# A minibinder on the β-sheet of a DUF3574 protein

The target is a DUF3574 domain-containing protein from *Filimonas lacunae*, possibly just one domain of it. Its site comprises an exposed β-strand edge, the adjoining sheet face and a neighbouring helix.

Target sequence: MKTINRAFGLLLACVILGSCTVMQRTDLFLGRDIPGGGHVSDKDWKNFADSVITPRFPDGYTEWAAQGKWMDTQTHQTIAEDTKVVTFIGKRGKAHRAVVDTVVRAYMQRFQQQAVLQLCSKPGVQFLYNK

Starting binder, 94 residues: EEEEEDYLRFTFPPNNGKKYKLIITEDDDEDEDEEVLENFEEGEREKLRKALKKLKQAFKNNGGDIEALASAFASFKAVAKSFEDKSPFFVAAQ

Backbone model:
């Protein structure tokens, strides 16, 4: 009885604290073209994700295959770059930003990227929760 | 209360203490763009400036639409990749 009451109180406190916590969705755009004509292969991607991303987000993350497409203004041909988009959900704050920054830095160093784009937003729950 | 809006964070390779990250919101300030563009050669900056402006417009028009942002970002990278001697950008050049 005493233990049950303390556990219930701790549960309630955790819910209250969790309800006050602001979550952040981060989408990383990781282009697969390498300067000089190389490409991040599926094998290289898997090695990066398994060694760098998964250990830092062991509770899970989503990856998407995307293509950025546009017209070359000189040739009028469609050009594409394969892009991995990786989605993280985490508690907003310095700790989350630092872990994401580590992934960004590691990707840029390993694959000589000139830039990485992040979209920072509120988590979307439209498929499960209609407010 | 601040920071309830979506934003972009654009990260470039670090370069000798020069600005290499941008935070882009709907009421973005173009002056910080020029600080980041200083990491690039003078003759290339106008093309990159235009590509960055297109990316910002895609964000403004489409919000968090992943496919629109992926396309605008890939277009920006293609411009940056087309410059000779840009591999790599000063990731650890100290």
């Amino acid at each position: 009885m005493k233990t049950i009451n303390r556990a219930f109180g701790l549960l309630l406190a955790c819910v209250i604290l969790g309800s006050c916590t602001v979550m952040q969705r981060t989408d990383l755009f990781l282009g697969r073209d390498i300067p000089g004509g190389g490409h991040v292969s599926d094998k290289d991607w898997k090695n990066f994700a398994d060694s760098v991303i998964t250990p830092r987000f062991p509770d899970g993350y989503t990856e998407w295959a995307a293509q950025g497409k546009w017209m070359d203004t000189q040739t009028h041909q469609t050009i594409a770059e394969d892009t991995k988009v990786v989605t993280f959900i985490g508690k907003r704050g310095k700790a989350h930003r630092a872990v994401v920054d580590t992934v960004v830095r590691a990707y840029m160093q390993r694959f000589q990227q000139q830039a990485v784009l992040q979209l920072c937003s509120k988590p979307g729950v439209q498929f499960l929760y209609n407010k | 209360e601040e920071e309830e809006e979506d934003y972009l964070r654009f990260t470039f390779p670090p370069n000798n203490g020069k600005k290499y990250k941008l935070i882009i919101t709907e009421d973005d300030d173009e002056d910080e763009d020029e600080e980041v563009l200083e990491n690039f050669e003078e003759g290339e900056r106008e093309k990159l400036r235009k590509a960055l402006k297109k990316l910002k417009q895609a964000f403004k028009n489409n919000g968090g639409d992943i496919e629109a942002l992926a396309s605008a970002f890939a277009s920006f990278k293609a411009v940056a990749k087309s410059f000779e001697d840009k591999s790599p950008f000063f990731v650890a050049a100290q």

The binder's first strand pairs with the target through backbone hydrogen bonds to Val116, Gln118 and Cys120, while its helix 3 lies across target Phe29, Leu117 and Trp70. All structures and outcomes here are computed predictions, unverified by experiment. Each round mutates the template, the best binder so far, which changes only when a variant is predicted to improve on it.

## The paired strand and its surroundings

Carrying p.Leu8Val/p.Ser71Asp, the binder is probably much weaker than the template. Binder Leu8, in strand 1, rests on target Leu117 and Leu119, and Ser71, in helix 3, hydrogen-bonds to the backbone of target Lys69. The model cannot reliably place the variant. Valine may fall short of the leucines, or aspartate may put a charge against the backbone.

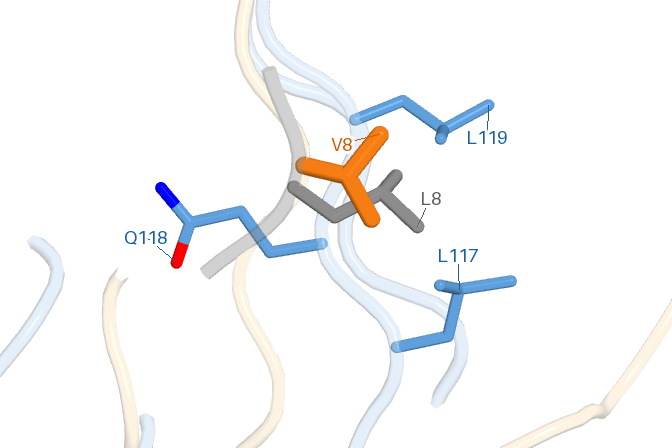
The p.Leu8Val site by target Leu117, Gln118 and Leu119, with the old side chain gray, the new orange and the target blue. Each close-up shows one of several predicted models, with close polar atoms joined by dashes; the text follows the consensus of the predictions, so the two can differ.

For p.Glu3Lys/p.Glu5Tyr, the prediction is a large loss of affinity. In the binder's N-terminal loop, Glu3 makes a backbone hydrogen bond to target Arg92, and Glu5 grazes target Cys120. The variant has no dependable pose. Replacing acidic residues near an arginine could be electrostatically costly, though these sparse contacts hardly explain so large an effect.

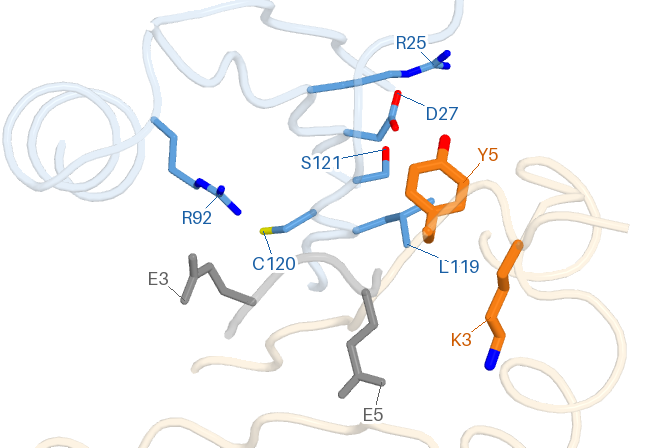
The p.Glu3Lys/p.Glu5Tyr variant, laid onto the earlier pose, near target Arg25, Arg92 and Cys120.

According to the structural model, p.Tyr7His/p.Ser75Arg increases binding, and the variant becomes the template. Binder His7 keeps tyrosine's backbone pairing and packing with target Cys120. In helix 3, Arg75 lies against target Trp70 as serine did, and its long, cationic side chain may suit the indole better. Binder Asp6 gains a hydrogen bond to the backbone of target Lys122, and binder Leu55 reaches target Leu117, while Glu3 loses its bond. Neither mutation can be credited alone.

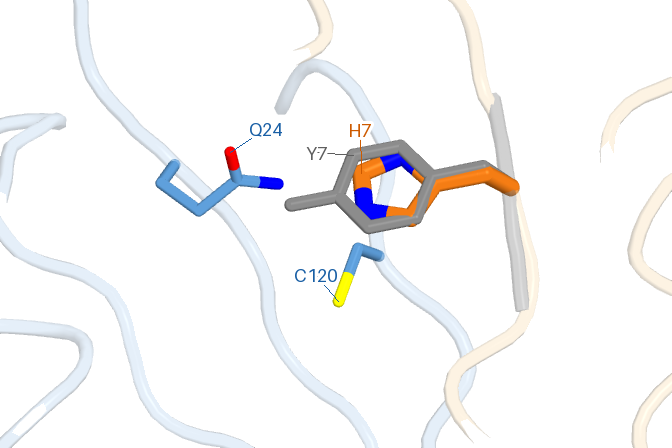
The p.Tyr7His site beside target Gln24 and Cys120.

With p.Pro13Tyr/p.Leu69Trp, the binder may well bind far less avidly. Binder Pro13, just beyond strand 1, nestles against target Met108 and Gln114, and Leu69, in helix 3, against target Phe29 and Leu119. No convincing complex emerges. Both replacements are bulky aromatics, so crowding at either site is plausible.

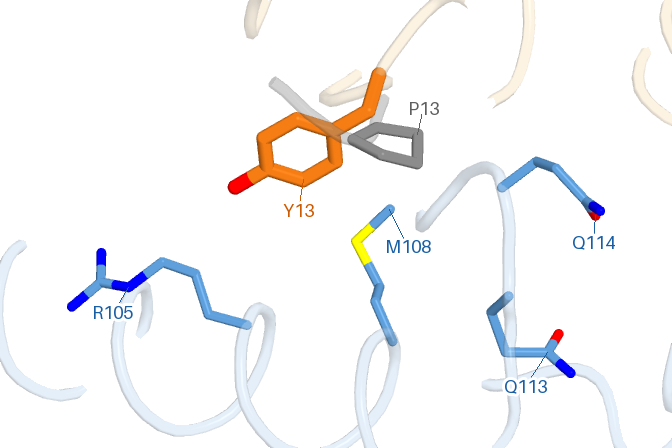
The p.Pro13Tyr site among target Arg105, Met108, Gln113 and Gln114.

The p.Glu4Asp/p.Arg75Trp variant, built from the template, is predicted to be the weaker binder. Where binder Glu4 only skims the target, Asp4 forms a salt bridge with Arg92 and a backbone hydrogen bond to Lys122. Binder Trp75 still meets target Trp70. The contacts do not explain the decline, although losing arginine's charge beside the indole may contribute.

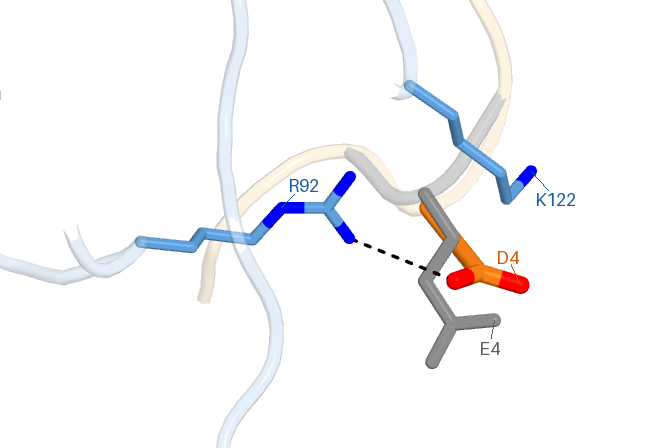
The p.Glu4Asp site with target Arg92 and Lys122.

Carrying p.Glu3Asp/p.Phe10Leu, the binder is probably stronger, and both mutations pass into the template. Binder position 3 stays acidic and marginal, near target Arg92. In strand 1, Leu10 retains phenylalanine's contact with target Leu117 but gives up Ala115. Binder Phe89, in helix 4, now settles on target Arg105 and Met108, and binder Lys77 bonds to the backbone of target Asp33. The smaller leucine may let the surfaces seat better, though its effect is not isolated.

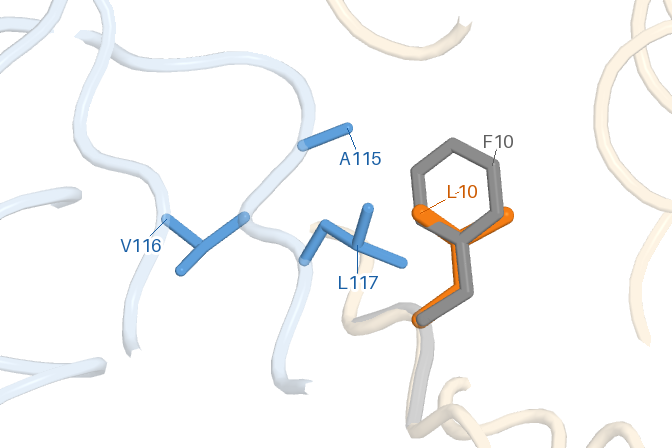
The p.Phe10Leu site over target Ala115, Val116 and Leu117.

## Helix 3 and the adjoining rim

For p.Gly64Phe/p.Ala78Gln, the model predicts lower affinity. In the loop before helix 3, binder Phe64 covers target Leu119 and Ser121, whereas glycine only brushes Leu119. Binder Gln78 keeps alanine's contact with target Trp70. Added contact brings no benefit here, perhaps because the loop needs backbone angles that glycine adopts most easily.

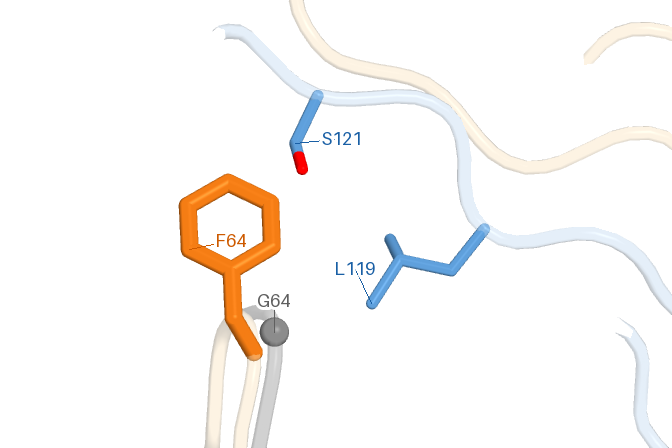
The p.Gly64Phe site next to target Leu119 and Ser121.

According to the structural model, p.Ile66Phe/p.Phe89Tyr decreases binding. Early in helix 3, binder Phe66 keeps isoleucine's contacts with target Asp27, Phe29 and Val85 and adds Trp64, but binder Leu69 leaves target Leu119. Tyr89 has no lasting hold on the target helix, where phenylalanine touches Arg105, Met108 and Gln109. The larger residue at 66 may displace its neighbour, or the new hydroxyl at 89 may fit poorly.

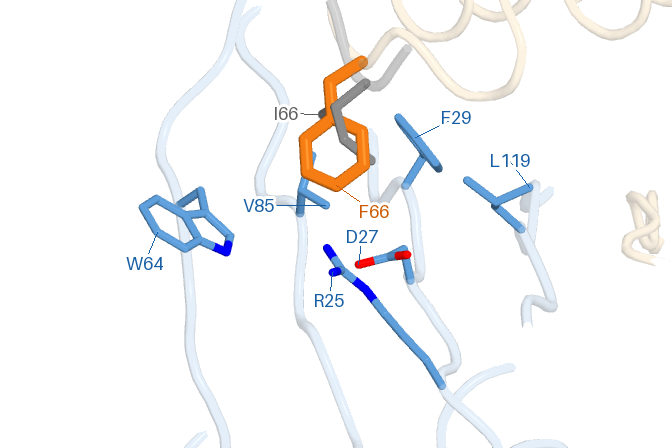
The p.Ile66Phe site among target Asp27, Phe29, Trp64 and Val85.

With p.Ala78Gln/p.Lys81Ser, the binder may well bind much as before, so the template stands. Binder Gln78 adds a hydrogen bond to target Trp70, while Ser81, at the end of helix 3, forfeits lysine's salt bridge with target Asp33. These changes may cancel, or both may matter little. Glutamine at 78 can evidently be tolerated, which casts suspicion on Phe64 in the earlier pairing.

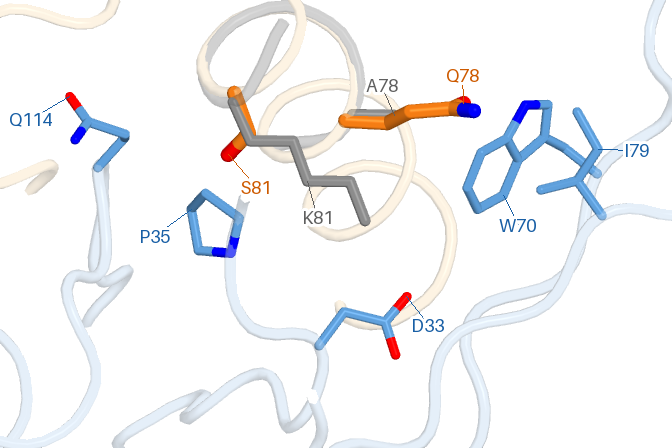
The p.Ala78Gln/p.Lys81Ser sites near target Asp33, Pro35 and Trp70.

The p.Ala80Val/p.Phe90Ile variant is predicted to be neither stronger nor weaker, and is not carried forward. Binder Val80 meets target Gln114 more fully than alanine does. In helix 4, Ile90 abandons phenylalanine's contact with target Gln112 and just reaches Gln114. Binder Phe89 also slips off target Arg105 and Met108, suggesting that this rim can rearrange at little cost.

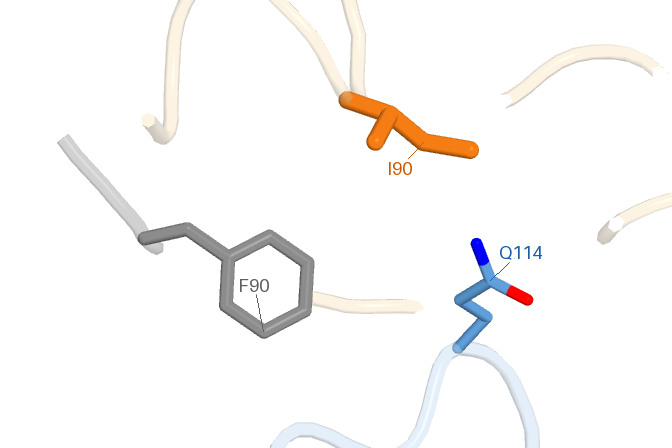
The p.Phe90Ile site near target Gln114, with the old binder laid onto the new pose.

## The hydrophobic patch around target Leu117

Carrying p.Leu10Ile/p.Phe73Trp, the binder is probably weaker than the template. Binder Ile10 only grazes target Leu117, on which leucine packs. Phe73, in the middle of helix 3, spans target Phe29, Ala115, Val116 and Leu117, but Trp73 misses Phe29. Both replacements are hydrophobic, so the likely problem is shape: earlier branching at 10, a larger ring at 73, or both.

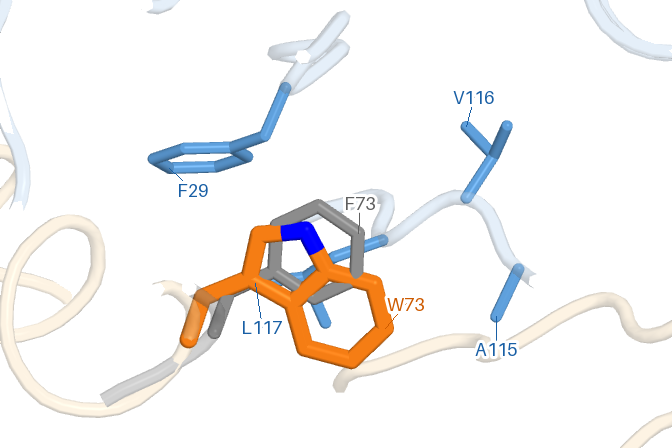
The p.Phe73Trp site against target Phe29, Ala115, Val116 and Leu117.

For p.Leu8Ala/p.Phe83Leu, affinity is expected to fall. Binder Ala8 scarcely reaches target Leu117 and Leu119, the pair that leucine covers. In the loop after helix 3, Leu83 loses phenylalanine's faint contact with target Gln114. Poorer packing at 8 is the likelier cause. Since alanine still permits a complex, shortening alone may not explain the larger loss with p.Leu8Val/p.Ser71Asp.

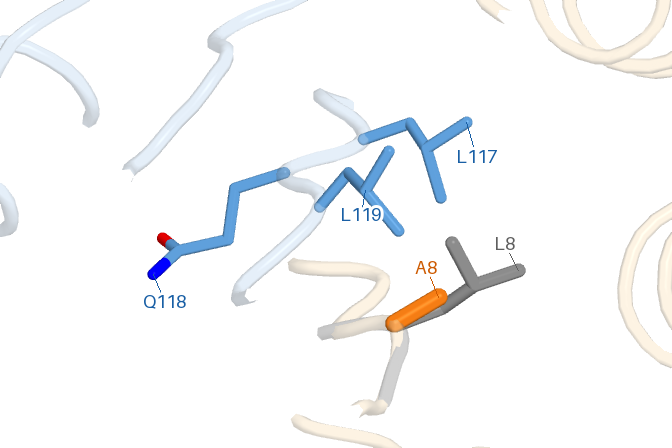
The p.Leu8Ala site facing target Leu117, Gln118 and Leu119.

According to the structural model, p.Phe73Ile/p.Phe90Ile sharply decreases binding. Binder Ile73 touches target Phe29 and Leu117 but no longer Ala115 or Val116, and Ile90 shifts from target Gln112 to Gln114. Binder Leu69 loses target Phe29, and binder Lys77 loses its salt bridge to target Glu81. Because Ile90 was tolerated alongside Val80, the likelier cause is that isoleucine cannot fill the space of the ring at 73.

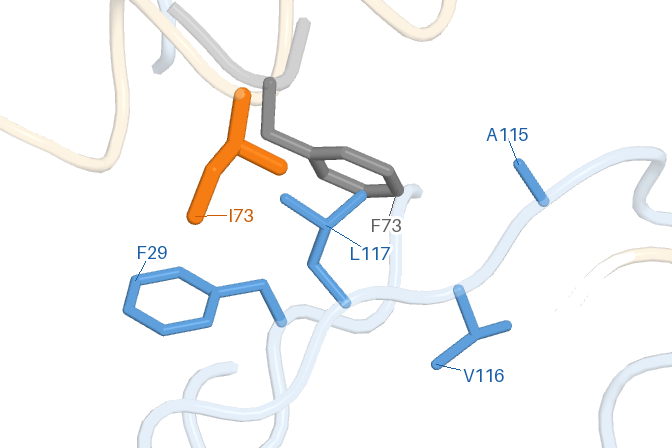
The p.Phe73Ile site with target Phe29, Ala115, Val116 and Leu117.

With p.Leu10His/p.Phe12Leu, the binder may well bind much less avidly. In the template, Leu10 sits on target Leu117, and Phe12, just past the strand, on target Ala115. The variant's position is uncertain. Histidine would bring polar atoms into a nonpolar patch, while leucine at 12 would offer less surface than the ring.

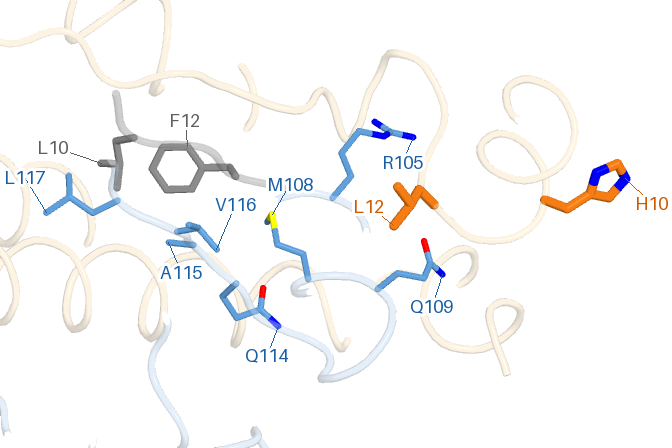
The p.Leu10His/p.Phe12Leu variant, laid onto the earlier pose, near target Met108, Ala115 and Leu117.

The p.Leu8Pro/p.Phe76Trp variant is predicted to be by far the weaker binder. It replaces Leu8, over target Leu117 and Leu119, and Phe76 of helix 3, over target Ala115, and yields no trustworthy pose. Proline lacks an amide hydrogen and probably distorts the pairing strand, while tryptophan may be too large for its place.

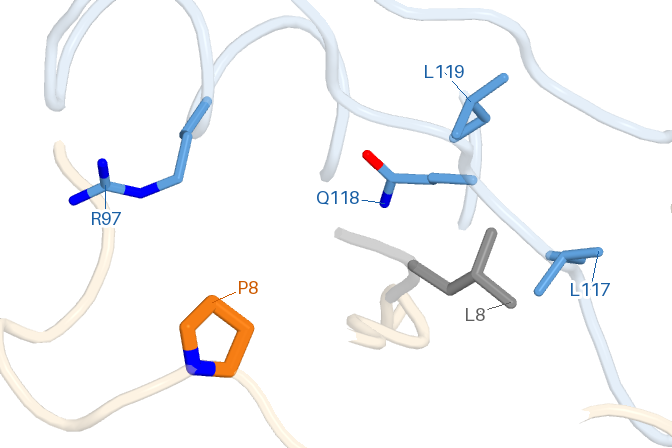
The p.Leu8Pro site, laid onto the earlier pose, by target Leu117, Gln118 and Leu119.

Carrying p.His7Ile/p.Phe73Trp, the binder is probably much weaker. Binder Ile7 preserves the backbone bond to target Cys120 but loses histidine's packing there. Trp73 this time keeps all of phenylalanine's partners, while binder Phe89 loses contacts with the target helix. The contacts explain the size of the drop poorly. Both Trp73 variants decline, consistent with a tight space, and Ile7 may add a penalty.

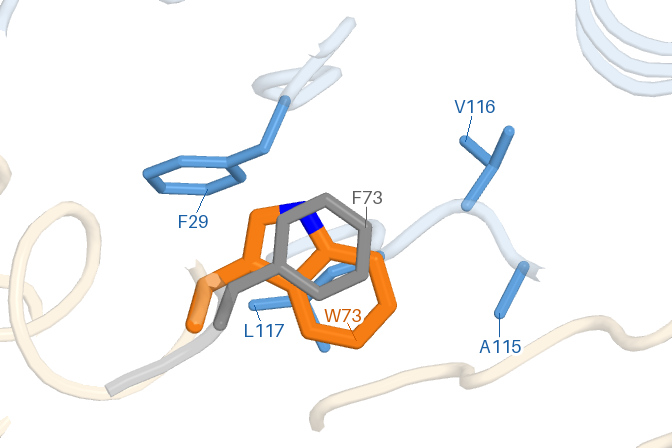
The p.Phe73Trp site over target Phe29, Ala115, Val116 and Leu117.

## The flanking loops and helices

For p.Arg75Trp/p.Lys81Arg, the model again predicts reduced affinity. Binder Trp75 stays against target Trp70, and Arg81 preserves lysine's salt bridge to target Asp33, though binder Lys77 loses its bond to that residue's backbone. With the change at 81 so conservative, and both Trp75 variants predicted weaker, arginine seems the better partner for Trp70.

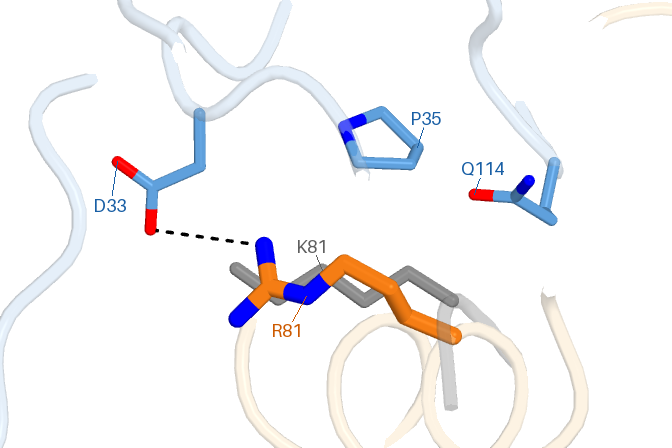
The p.Lys81Arg site near target Asp33, Pro35 and Gln114.

According to the structural model, p.Asp6Phe/p.Phe12Asn greatly decreases binding. The mutations bracket binder strand 1: Asp6 touches target Ser121 and bonds to the backbone of Lys122, while Phe12 covers target Ala115. The model finds no secure placement. Phenylalanine cannot supply a side-chain hydrogen bond, and asparagine is a poor substitute for a nonpolar ring, so either end may come loose.

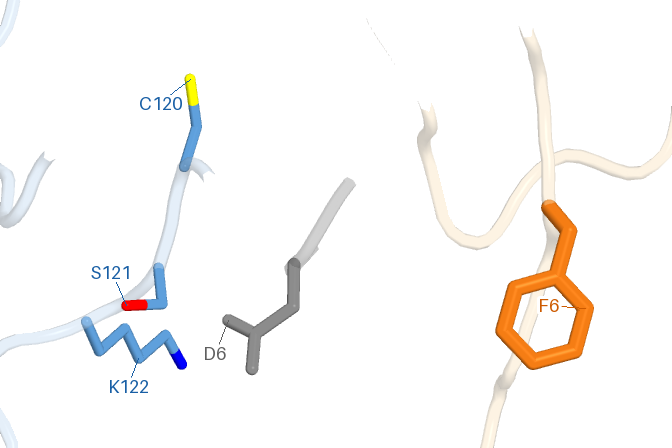
The p.Asp6Phe site, laid onto the earlier pose, beside target Cys120, Ser121 and Lys122.

With p.Phe59Ile/p.Phe83Tyr, the binder may well bind far less avidly. Binder Phe59, in helix 2, and Phe83 only brush target Leu119 and Gln114, respectively, and neither replacement keeps a stable contact. Binder Leu55 and Leu69 also part from target Leu117 and Leu119. The phenylalanines may matter indirectly, by holding the binder's helices in position.

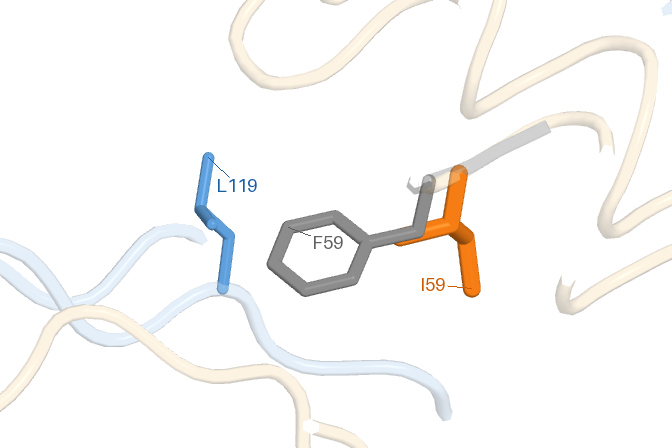
The p.Phe59Ile site near target Leu119.

## What the target wants

The best design carries p.Glu3Asp/p.Tyr7His/p.Phe10Leu/p.Ser75Arg. It has a confidently modelled interface and is predicted to bind far better than the starting binder.

Final sequence: EEDEEDHLRLTFPPNNGKKYKLIITEDDDEDEDEEVLENFEEGEREKLRKALKKLKQAFKNNGGDIEALASAFARFKAVAKSFEDKSPFFVAAQ

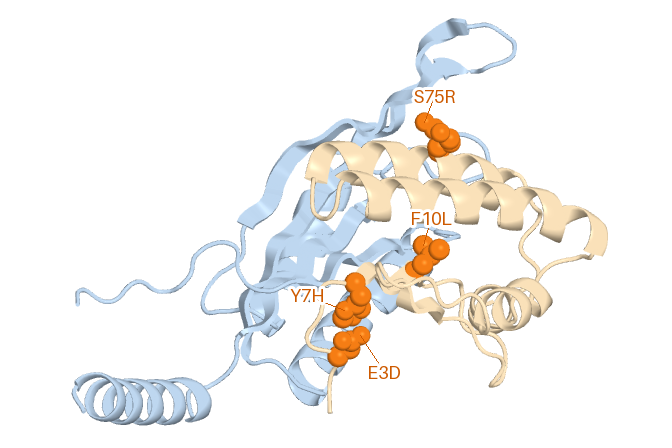
The final complex, with the target pale blue, the binder pale orange and side chains that differ from the start as orange spheres.

The predictions favor an unbroken strand at binder positions 7 to 11, paired with target Val116, Gln118 and Cys120. Around it they favor closely fitted nonpolar side chains: leucine at 8 and 10 over target Leu117, Phe12 and Pro13 beyond the strand, and Ile66, Leu69, Phe73 and Phe76 along helix 3. Phenylalanine at 73 fares better than either isoleucine or tryptophan.

At the edges, the favored binder has an acidic N-terminal loop including Asp6, His7 against target Cys120, Arg75 against target Trp70 and Lys77 paired with target Glu81. Binder positions 78, 80, 81 and 90 appear more forgiving.

Because mutations came in pairs, individual preferences remain inferences. The predictions argue against proline in the strand, polar residues in the hydrophobic patch, extra bulk where packing is already close, and changes to residues that may support the fold, such as Gly64 and Phe59. Fit appears to matter more to this target than added contact.